# Reading a nanobody interface on a small, acid-soluble spore protein

The target is a small, acid-soluble spore protein of the alpha/beta type, from Bacillota. Proteins of this family coat and protect DNA in dormant spores. The sequence used here may be one domain of it.

Target sequence: MPKNAKSPSGKGKQKKPKELTPLDRLKLEIAKELGLAEKIASAGWAELTAAESGRLGGVLNRRLKELQLAIGPKGTLIPTAKS

The binder is a nanobody of 126 residues, a single antibody domain that meets its target through three variable loops (CDR1 to CDR3) and parts of its framework. Residues are numbered sequentially along each chain, not by an antibody scheme.

Starting binder sequence: QVQLVESGGGLVQAGDSLRLSCAASGRASSNDNTGWFRQALGKEREFVAVINYSGTLIYYTDSVKGRFTISRDNAKNTVYLQMNSLKPEDTAVYYCARWRLPVSSPGGKRTGRTYWGQGTQVTVSS

In silico complex, binder last:
Amino acid sequence: MPKNAKSPSGKGKQKKPKELTPLDRLKLEIAKELGLAEKIASAGWAELTAAESGRLGGVLNRRLKELQLAIGPKGTLIPTAKS
Amino acid sequence: QVQLVESGGGLVQAGDSLRLSCAASGRASSNDNTGWFRQALGKEREFVAVINYSGTLIYYTDSVKGRFTISRDNAKNTVYLQMNSLKPEDTAVYYCARWRLPVSSPGGKRTGRTYWGQGTQVTVSS
Repeated sequence: MPKNAKSPSGKGKQKKPKELTPLDRLKLEIAKELGLAEKIASAGWAELTAAESGRLGGVLNRRLKELQLAIGPKGTLIPTAKS
Repeated sequence: QVQLVESGGGLVQAGDSLRLSCAASGRASSNDNTGWFRQALGKEREFVAVINYSGTLIYYTDSVKGRFTISRDNAKNTVYLQMNSLKPEDTAVYYCARWRLPVSSPGGKRTGRTYWGQGTQVTVSS
């Protein structure tokens, strides 16, 4: 049941990214590990507290370091070493 | 210095399997990561999977989880990507890459180098 979507197909959710970037998917995976997935799904990323956002960011940074991956163009994941 | 050669690509139908190999020549390092990346026509090269030297750390991009398996045989200096249940959207040139953990030196400078293979084409028809 749409959230009071009175507007035509032009409601404000139309300009979302077409697909989640690889970085977005990694963030969601971490959110699930931290027990935040339901909150994000129902209330959105903006409803995370500063503490929740900080925990997610910290785990993300640690995970990228462990995998030796960096964030590249358009939210891609690339090797951290130069080529 | 390391040279990487991918093999195992080809033309298959949706639902088929392929196994890619990434054979490395040159000195192996216990802190090297090996990963697979792919690039479809007109798109950015995207991460697919990574495995560390010991095989204890493995990560897959979400779209291939449950279908692809990365593994390594250190005696053969080779990393594999077993691709099951292939879909047309898996069509791409697949590249292997090897890189080592960036380390900070006393001057704060990070060092490391990424080696790439030439790529192997995987084409999945519906």

The site on the target combines a greasy center with charged surroundings. Leu26 and Leu67 lie on helices, Leu69, Leu77 and Pro79 on strands. Around them sit Arg25, Glu29, Glu66, Lys74 and Lys82, with Gln68 and the loop from Thr80 to Ser83 adding polar groups and exposed backbone.

The starting nanobody's framework already uses both features. Its Phe47 lies against target Leu69 and Leu77, while its Phe37 and Trp116 cover target Pro79. Its Asp62, Lys65 and Glu44 form salt bridges with target Arg25, Glu29 and Lys74. The loops supply the rest, and most substitutions below fall there.

Both the structures and the outcomes described here are computer predictions; nothing has been measured. Each design is compared with the parent sequence, meaning the best one so far.

## Gly112Ala and Thr114Val

Both substitutions are in CDR3. Gly112 sits near target Ala81 and Lys82 without a firm contact. Thr114 rests on target Pro79 and Ser83, its side chain hydrogen-bonds to the backbone of Ala81 and Lys82, and its own backbone pairs with that of Lys82.

This design is predicted to bind worse, so the parent sequence stays as it was. Ala112 gains a backbone hydrogen bond and packing at Ala81, but Val114 keeps only Pro79, and the whole binder shifts. Valine cannot hydrogen-bond through its side chain as threonine does, which may contribute; with two changes and a moved binder, the cause stays open.

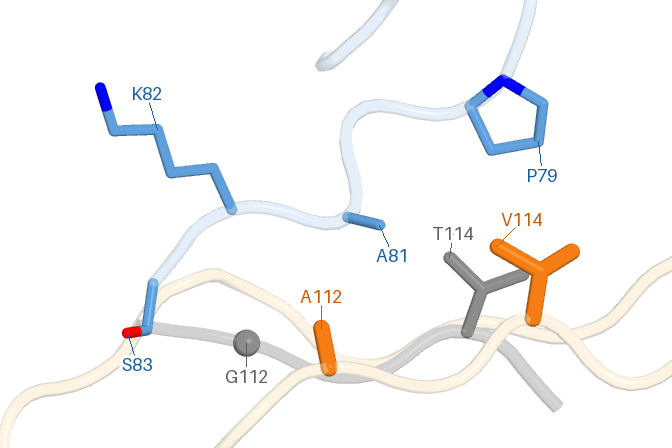
Close-up of Gly112Ala and Thr114Val with target Pro79, Ala81, Lys82 and Ser83; old side chains are gray, new ones orange and target residues blue. Throughout, dashed lines are the polar contacts of just the one model drawn; the text counts only contacts that most of the models share.

## Trp99Asn and Arg113Gln

Trp99, in CDR3, spreads over target Gln68, Leu69 and Pro79, and its side chain hydrogen-bonds to the backbone of Gln68. Arg113, in the same loop, lies near Ala81 and Lys82 but holds neither firmly.

Far weaker binding is predicted for this pair, and neither substitution is kept. The model finds no reliable placement for the binder, so there are no new contacts to read. A likely reason is that asparagine is too small and polar to replace tryptophan's broad aromatic surface, though Arg113Gln may share the blame.

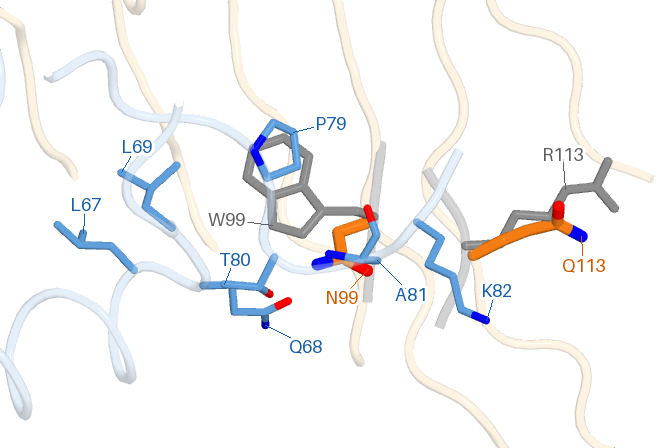
Close-up of Trp99Asn and Arg113Gln, with the variant laid onto the earlier design's pose, near target Leu67, Gln68, Leu69, Pro79, Thr80, Ala81 and Lys82.

## Asn33Ala and Thr34Asp

These neighbors are in CDR1. The side chain of Asn33 hydrogen-bonds to the backbone of target Leu67 and to Gln68, and also packs against Gln68. Thr34 has no steady contact with the target.

The design is expected to be a stronger binder, and both substitutions enter the parent sequence. Yet the contacts point the other way: Ala33 keeps only its packing on Gln68, Asp34 still touches nothing steadily, and binder residues Leu57 and Leu101 each lose a contact, with Leu67 and Gln68 respectively. The visible interface does not explain the gain, nor does it say which substitution brings it.

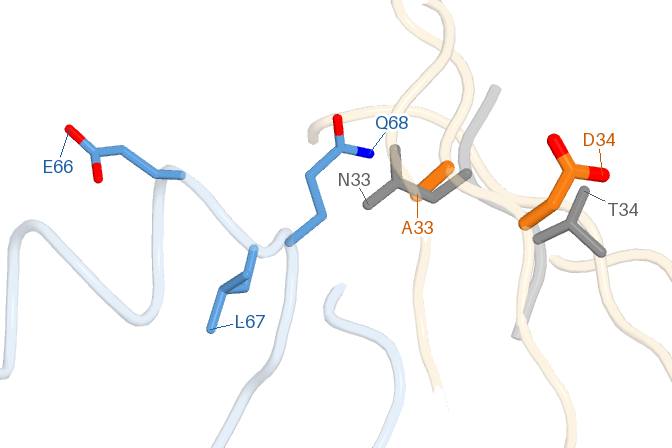
Close-up of Asn33Ala and Thr34Asp with target Glu66, Leu67 and Gln68.

## Pro102Ile and Thr114Gln

Pro102, in CDR3, packs on target Thr80. Thr114 now rests on Pro79, with its side chain hydrogen-bonded to the backbone of Ala81.

Together these substitutions are predicted to make binding far worse, and the parent sequence is unchanged. No dependable pose emerges. Glutamine is longer than threonine and may not fit in the space beside Pro79, but isoleucine at 102 could be equally responsible.

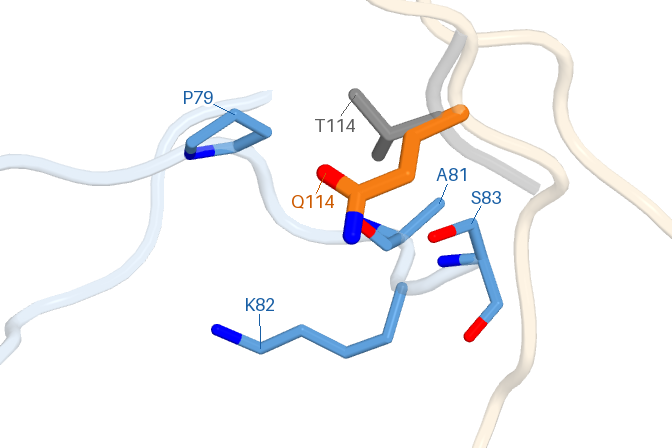
Close-up of Thr114Gln, with the variant laid onto the earlier design's pose, near target Pro79, Ala81, Lys82 and Ser83.

## Leu101Lys

Here a single substitution is made, so whatever follows belongs to it. Leu101, in CDR3, packs its greasy side chain against target Gln68, a polar residue.

The predicted gain is large: this design is expected to be a far stronger binder, and Lys101 joins the parent sequence. The listed contact is the same as before, packing on Gln68. Perhaps lysine suits this polar spot better because its charged end is at ease in water, where leucine is not. The contacts alone do not account for so large an effect.

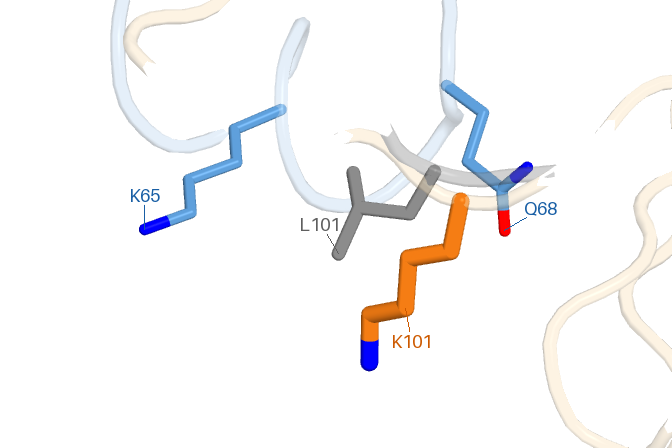
Close-up of Leu101Lys with target Lys65 and Gln68.

## Tyr59Trp and Arg100Glu

Tyr59, in CDR2, packs on target Leu26, Glu29 and Leu67 and hydrogen-bonds to Glu29. Arg100, in CDR3, comes close to Gln68 and Thr80 without settling on them.

This design is predicted to bind far worse, and the parent sequence carries on without it. That is surprising from the contacts, since Trp59 keeps everything Tyr59 had and adds Leu69 and Leu77, while Glu100 stays loosely placed. Tryptophan's extra bulk may strain the fit, but the model does not show this, and the charge reversal at 100 cannot be set aside.

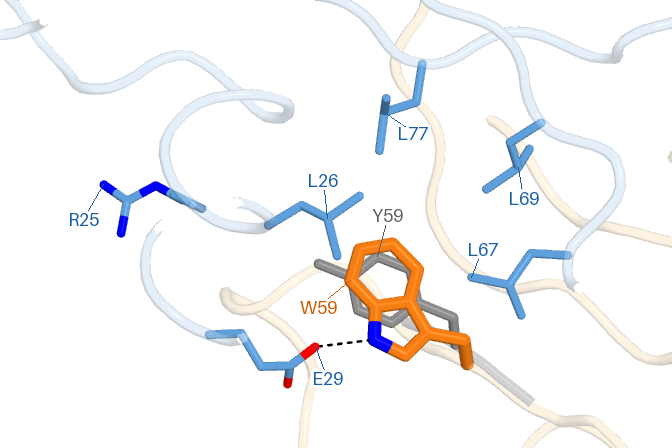
Close-up of Tyr59Trp with target Arg25, Leu26, Glu29, Leu67, Leu69 and Leu77.

## Pro102Tyr and Arg110Ile

Both positions are in CDR3. Pro102 packs on target Thr80, and Arg110 hovers near Thr80, Ala81 and Lys82.

Binding is again expected to be far weaker, and neither substitution is carried forward. The predicted complex has no trustworthy arrangement. Tyrosine is much bulkier than proline and may crowd the surface at Thr80; the part played by Ile110 is unknown.

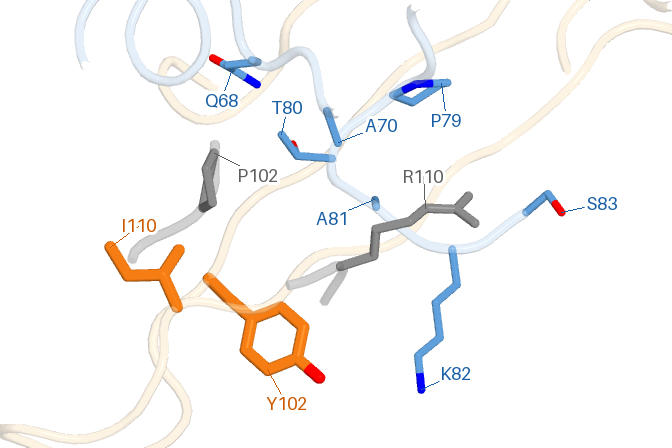
Close-up of Pro102Tyr and Arg110Ile, with the variant laid onto the earlier design's pose, near target Gln68, Ala70, Pro79, Thr80, Ala81, Lys82 and Ser83.

## Val50Met and Thr111Tyr

Val50, in CDR2, packs on target Leu67. Thr111, in CDR3, has no lasting contact.

The pair is predicted to bind worse, leaving the parent sequence in place. Met50 still covers Leu67, and Tyr111 reaches Ala81. Elsewhere, binder Glu44 packs on Lys74 and Leu57 on Leu67, but Trp99 lets go of Ala81 and the Thr114 side chain loses its hydrogen bond there. The large Tyr111 may be displacing its neighbors around Ala81, though Met50 could also matter.

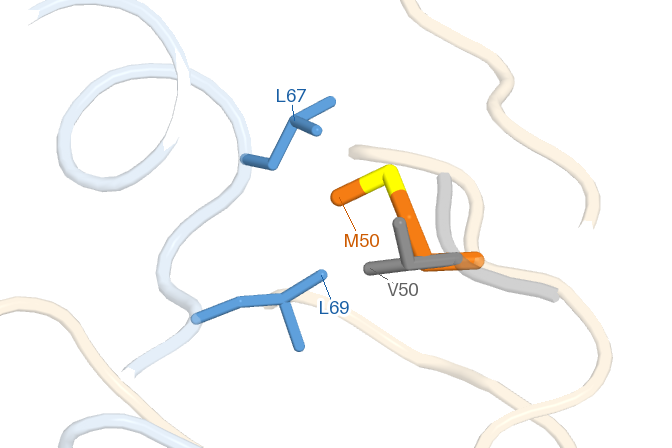
Close-up of Val50Met with target Leu67 and Leu69.

## Ala33Ser

This substitution stands alone. Ala33, in CDR1, packs on target Gln68, and serine adds just one hydroxyl group.

Despite its small size, the change is predicted to make binding far worse, and Ala33 remains. Ser33 does gain a hydrogen bond to Gln68 and keeps the packing, but Val50 loses its contact with Leu67. One possible reason is that the new bond does not repay the cost of burying a polar group.

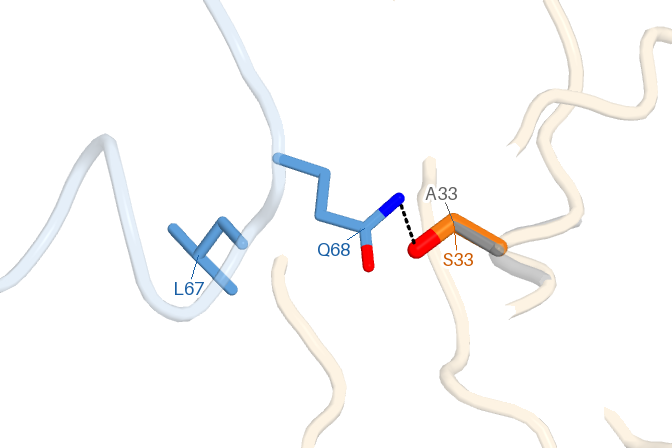
Close-up of Ala33Ser with target Leu67 and Gln68.

## Arg110Glu and Thr114Ala

Arg110 lies loosely near target Thr80, Ala81 and Lys82. Thr114 packs on Pro79, its side chain hydrogen-bonds to the backbone of Ala81 and Lys82, and its backbone pairs with that of Lys82.

Predicted binding is about the same, and the parent sequence is kept. Ala114 retains only the backbone pairing with Lys82, while Glu110 now packs on Lys82. The attraction between opposite charges may offset what Thr114 gave up.

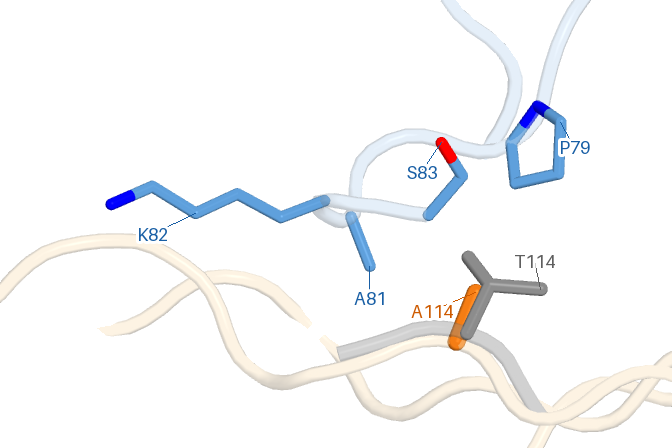
Close-up of Thr114Ala with target Pro79, Ala81, Lys82 and Ser83.

## Tyr59Thr and Thr114Tyr

Tyr59 packs on target Leu26, Glu29 and Leu67 and hydrogen-bonds to Glu29. Thr114 makes the same contacts with Pro79, Ala81 and Lys82 as in the previous parent.

A far weaker binder is expected, and both substitutions are dropped. The prediction offers no firm pose. Threonine lacks the aromatic ring that covers the leucines, a plausible loss, but a bulky Tyr114 may be just as harmful.

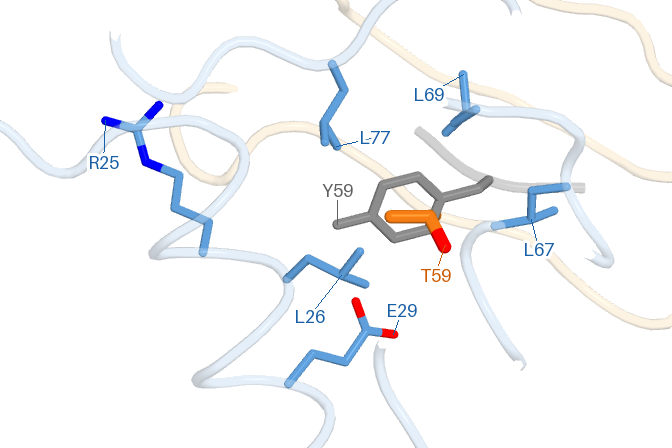
Close-up of Tyr59Thr with target Arg25, Leu26, Glu29, Leu67, Leu69 and Leu77.

## Val50Thr

Another single substitution, this one in CDR2. Val50 packs on target Leu67, and threonine has nearly the same size but carries a hydroxyl.

The design is predicted to bind far worse, so Val50 stays. The binder's position can no longer be modelled with confidence. Since size barely changes, the likely problem is polarity: a hydroxyl is a poor partner for a leucine side chain.

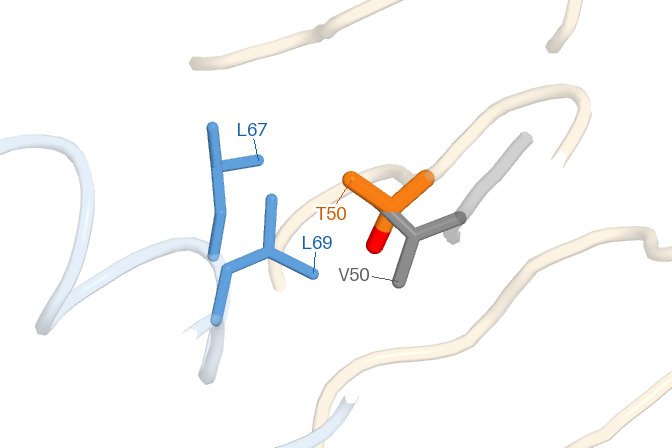
Close-up of Val50Thr with target Leu67 and Leu69.

## Leu57Tyr and Arg110Asn

Leu57, in CDR2, packs on target Glu66, a greasy side chain against a charged one. Arg110 is still only loosely placed near Thr80, Ala81 and Lys82.

This design is expected to be a stronger binder, and both substitutions join the parent sequence. Tyr57 packs on Glu66 as leucine did, while Asn110 has no steady contact. Tyrosine's hydroxyl may make it a better neighbor for charged Glu66, but Arg110Asn could be the source of the gain.

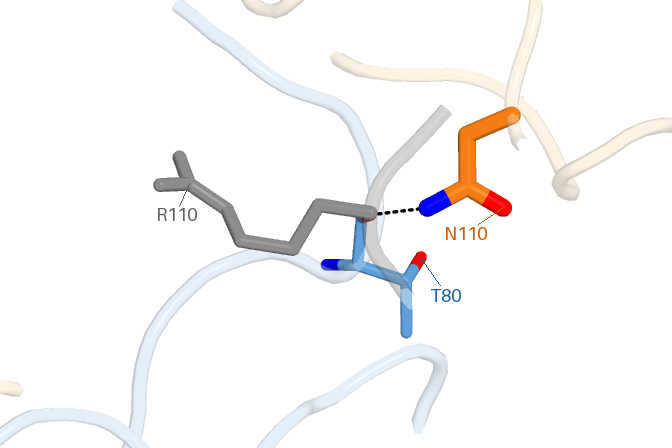
Close-up of Arg110Asn, with the old binder laid onto the new pose, near target Thr80.

## Asp32Asn and Tyr57His

Asp32, in CDR1, comes near target Gln68 without a firm contact. Tyr57 packs on Glu66.

The two substitutions leave predicted binding about the same, and the parent sequence is not replaced. Asn32 stays loosely placed, His57 packs on Glu66, and Tyr59 additionally reaches Leu77. Histidine, like tyrosine, is both aromatic and polar, which may be why the exchange is tolerated.

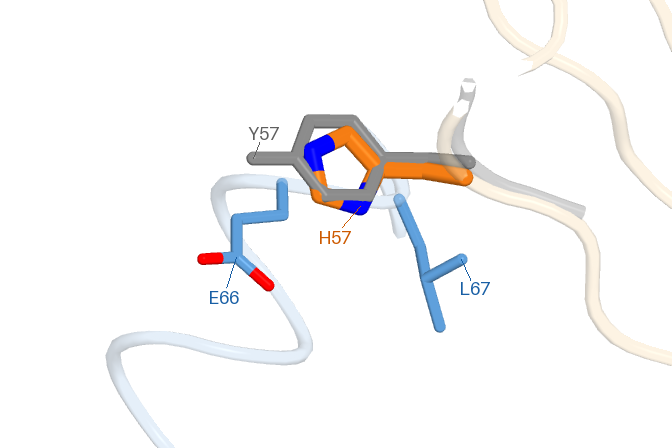
Close-up of Tyr57His with target Glu66 and Leu67.

## Ala33Ser, now beside Tyr57 and Asn110

The same substitution is made again, in the newer parent sequence. Ala33 still packs on target Gln68.

It is once more predicted to bind far worse, and Ala33 is retained. This time Ser33 packs on Gln68 without a hydrogen bond, and Lys101 loses its own packing on that residue. An added polar group that finds no partner is a reasonable suspect.

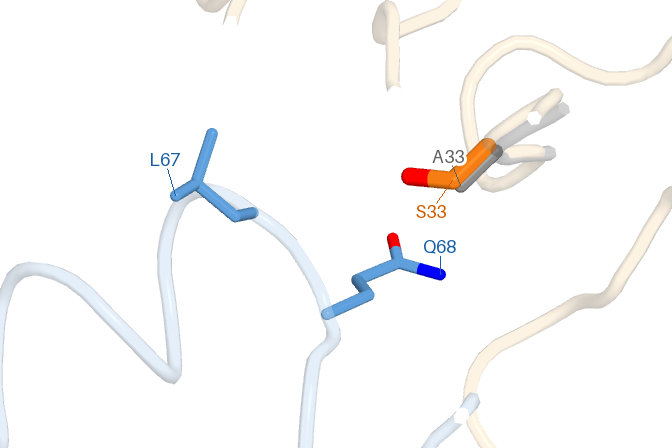
Close-up of Ala33Ser in the newer parent sequence with target Leu67 and Gln68.

## Tyr59Ser and Pro102Gly

Tyr59 packs on target Leu26, Glu29 and Leu67 and hydrogen-bonds to Glu29. Pro102 packs on Thr80.

Predicted binding becomes far worse, and the parent sequence stands. Ser59 reaches only Leu67, and Gly102 touches nothing steadily. Both new side chains are smaller, so lost contact surface is the probable cause, with the shares undivided.

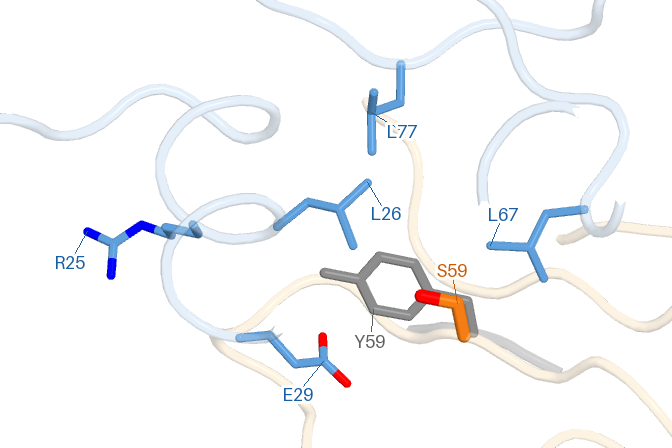
Close-up of Tyr59Ser with target Arg25, Leu26, Glu29, Leu67 and Leu77.

## Val50Glu and Thr114Glu

Val50 now packs on both target Leu67 and Leu69. Thr114 rests on Pro79, its side chain hydrogen-bonds to the backbone of Ala81, and its backbone pairs with that of Lys82.

This design is expected to be a far weaker binder, and neither glutamate is kept. The model cannot place it convincingly. A negative charge facing two leucines is an unfavorable match, although Glu114 may add to the damage.

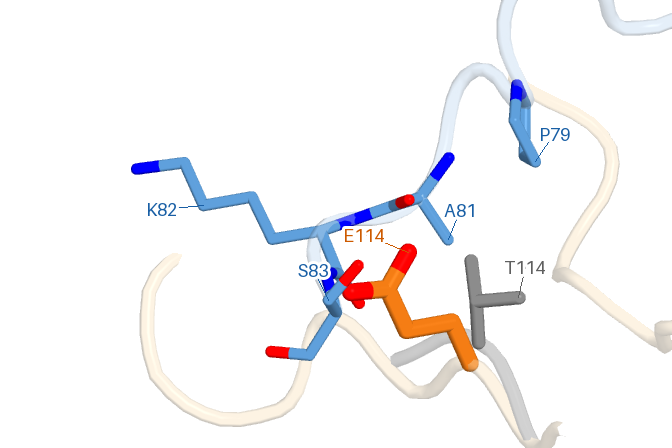
Close-up of Thr114Glu, with the variant laid onto the earlier design's pose, near target Pro79, Ala81, Lys82 and Ser83.

## The best design

The last parent sequence is the overall best. It carries Asn33Ala, Thr34Asp, Leu57Tyr, Leu101Lys and Arg110Asn, and is predicted to bind far better than the starting nanobody, with a confidently modelled interface.

Final binder sequence: QVQLVESGGGLVQAGDSLRLSCAASGRASSNDADGWFRQALGKEREFVAVINYSGTYIYYTDSVKGRFTISRDNAKNTVYLQMNSLKPEDTAVYYCARWRKPVSSPGGKNTGRTYWGQGTQVTVSS

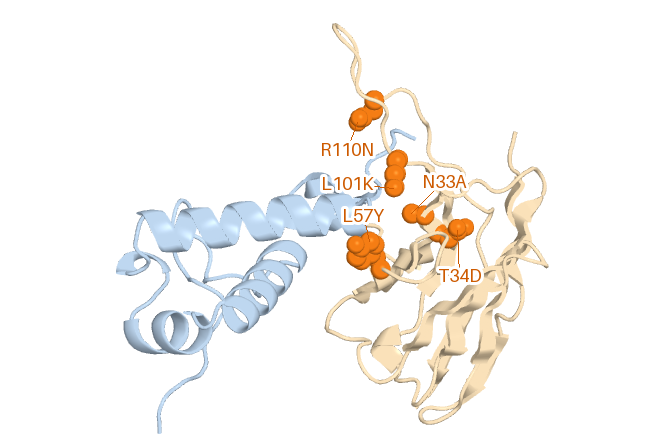
The whole final complex, with the target in pale blue, the binder in pale orange and the side chains that differ from the start as orange spheres.

## What this target wants from a binder

Over the target's leucines, the predictions favor greasy and aromatic side chains. Val50 is the clearest case: threonine alone is far worse, and methionine and glutamate also fail to help, each alongside another change. Tyr59 combines a ring for Leu26 and Leu67 with a hydrogen bond to Glu29; tryptophan, threonine and serine all come out far worse, though never tested alone. Trp99 appears valuable over Gln68 and Pro79, on the evidence of one paired design.

Around Gln68, fine detail matters. Position 33 favors a small, nonpolar alanine, since serine alone is far worse in two parent sequences. Position 101 favors lysine over leucine, the best-isolated gain of all. Beside Glu66, position 57 seems to suit a polar aromatic residue, tyrosine or histidine, although both came with partners.

Along the loop from Pro79 to Lys82, a compact residue at 114 looks safest. Threonine is kept and alanine is tolerated alongside Glu110, while glutamine, tyrosine and glutamate all appear in far worse designs. Pro102 is also best left alone, with the same caution about paired changes. Position 110 makes no firm contact in the best design, and its own effect is unresolved.

The framework's aromatic residues and its salt bridges to Arg25 and Glu29 persist in the final model, but they were never varied, so their importance is assumed. The broader advice is to avoid placing polar or charged groups against the leucines, to avoid bulk near Pro79 and Thr80, and not to judge a substitution by its number of contacts alone.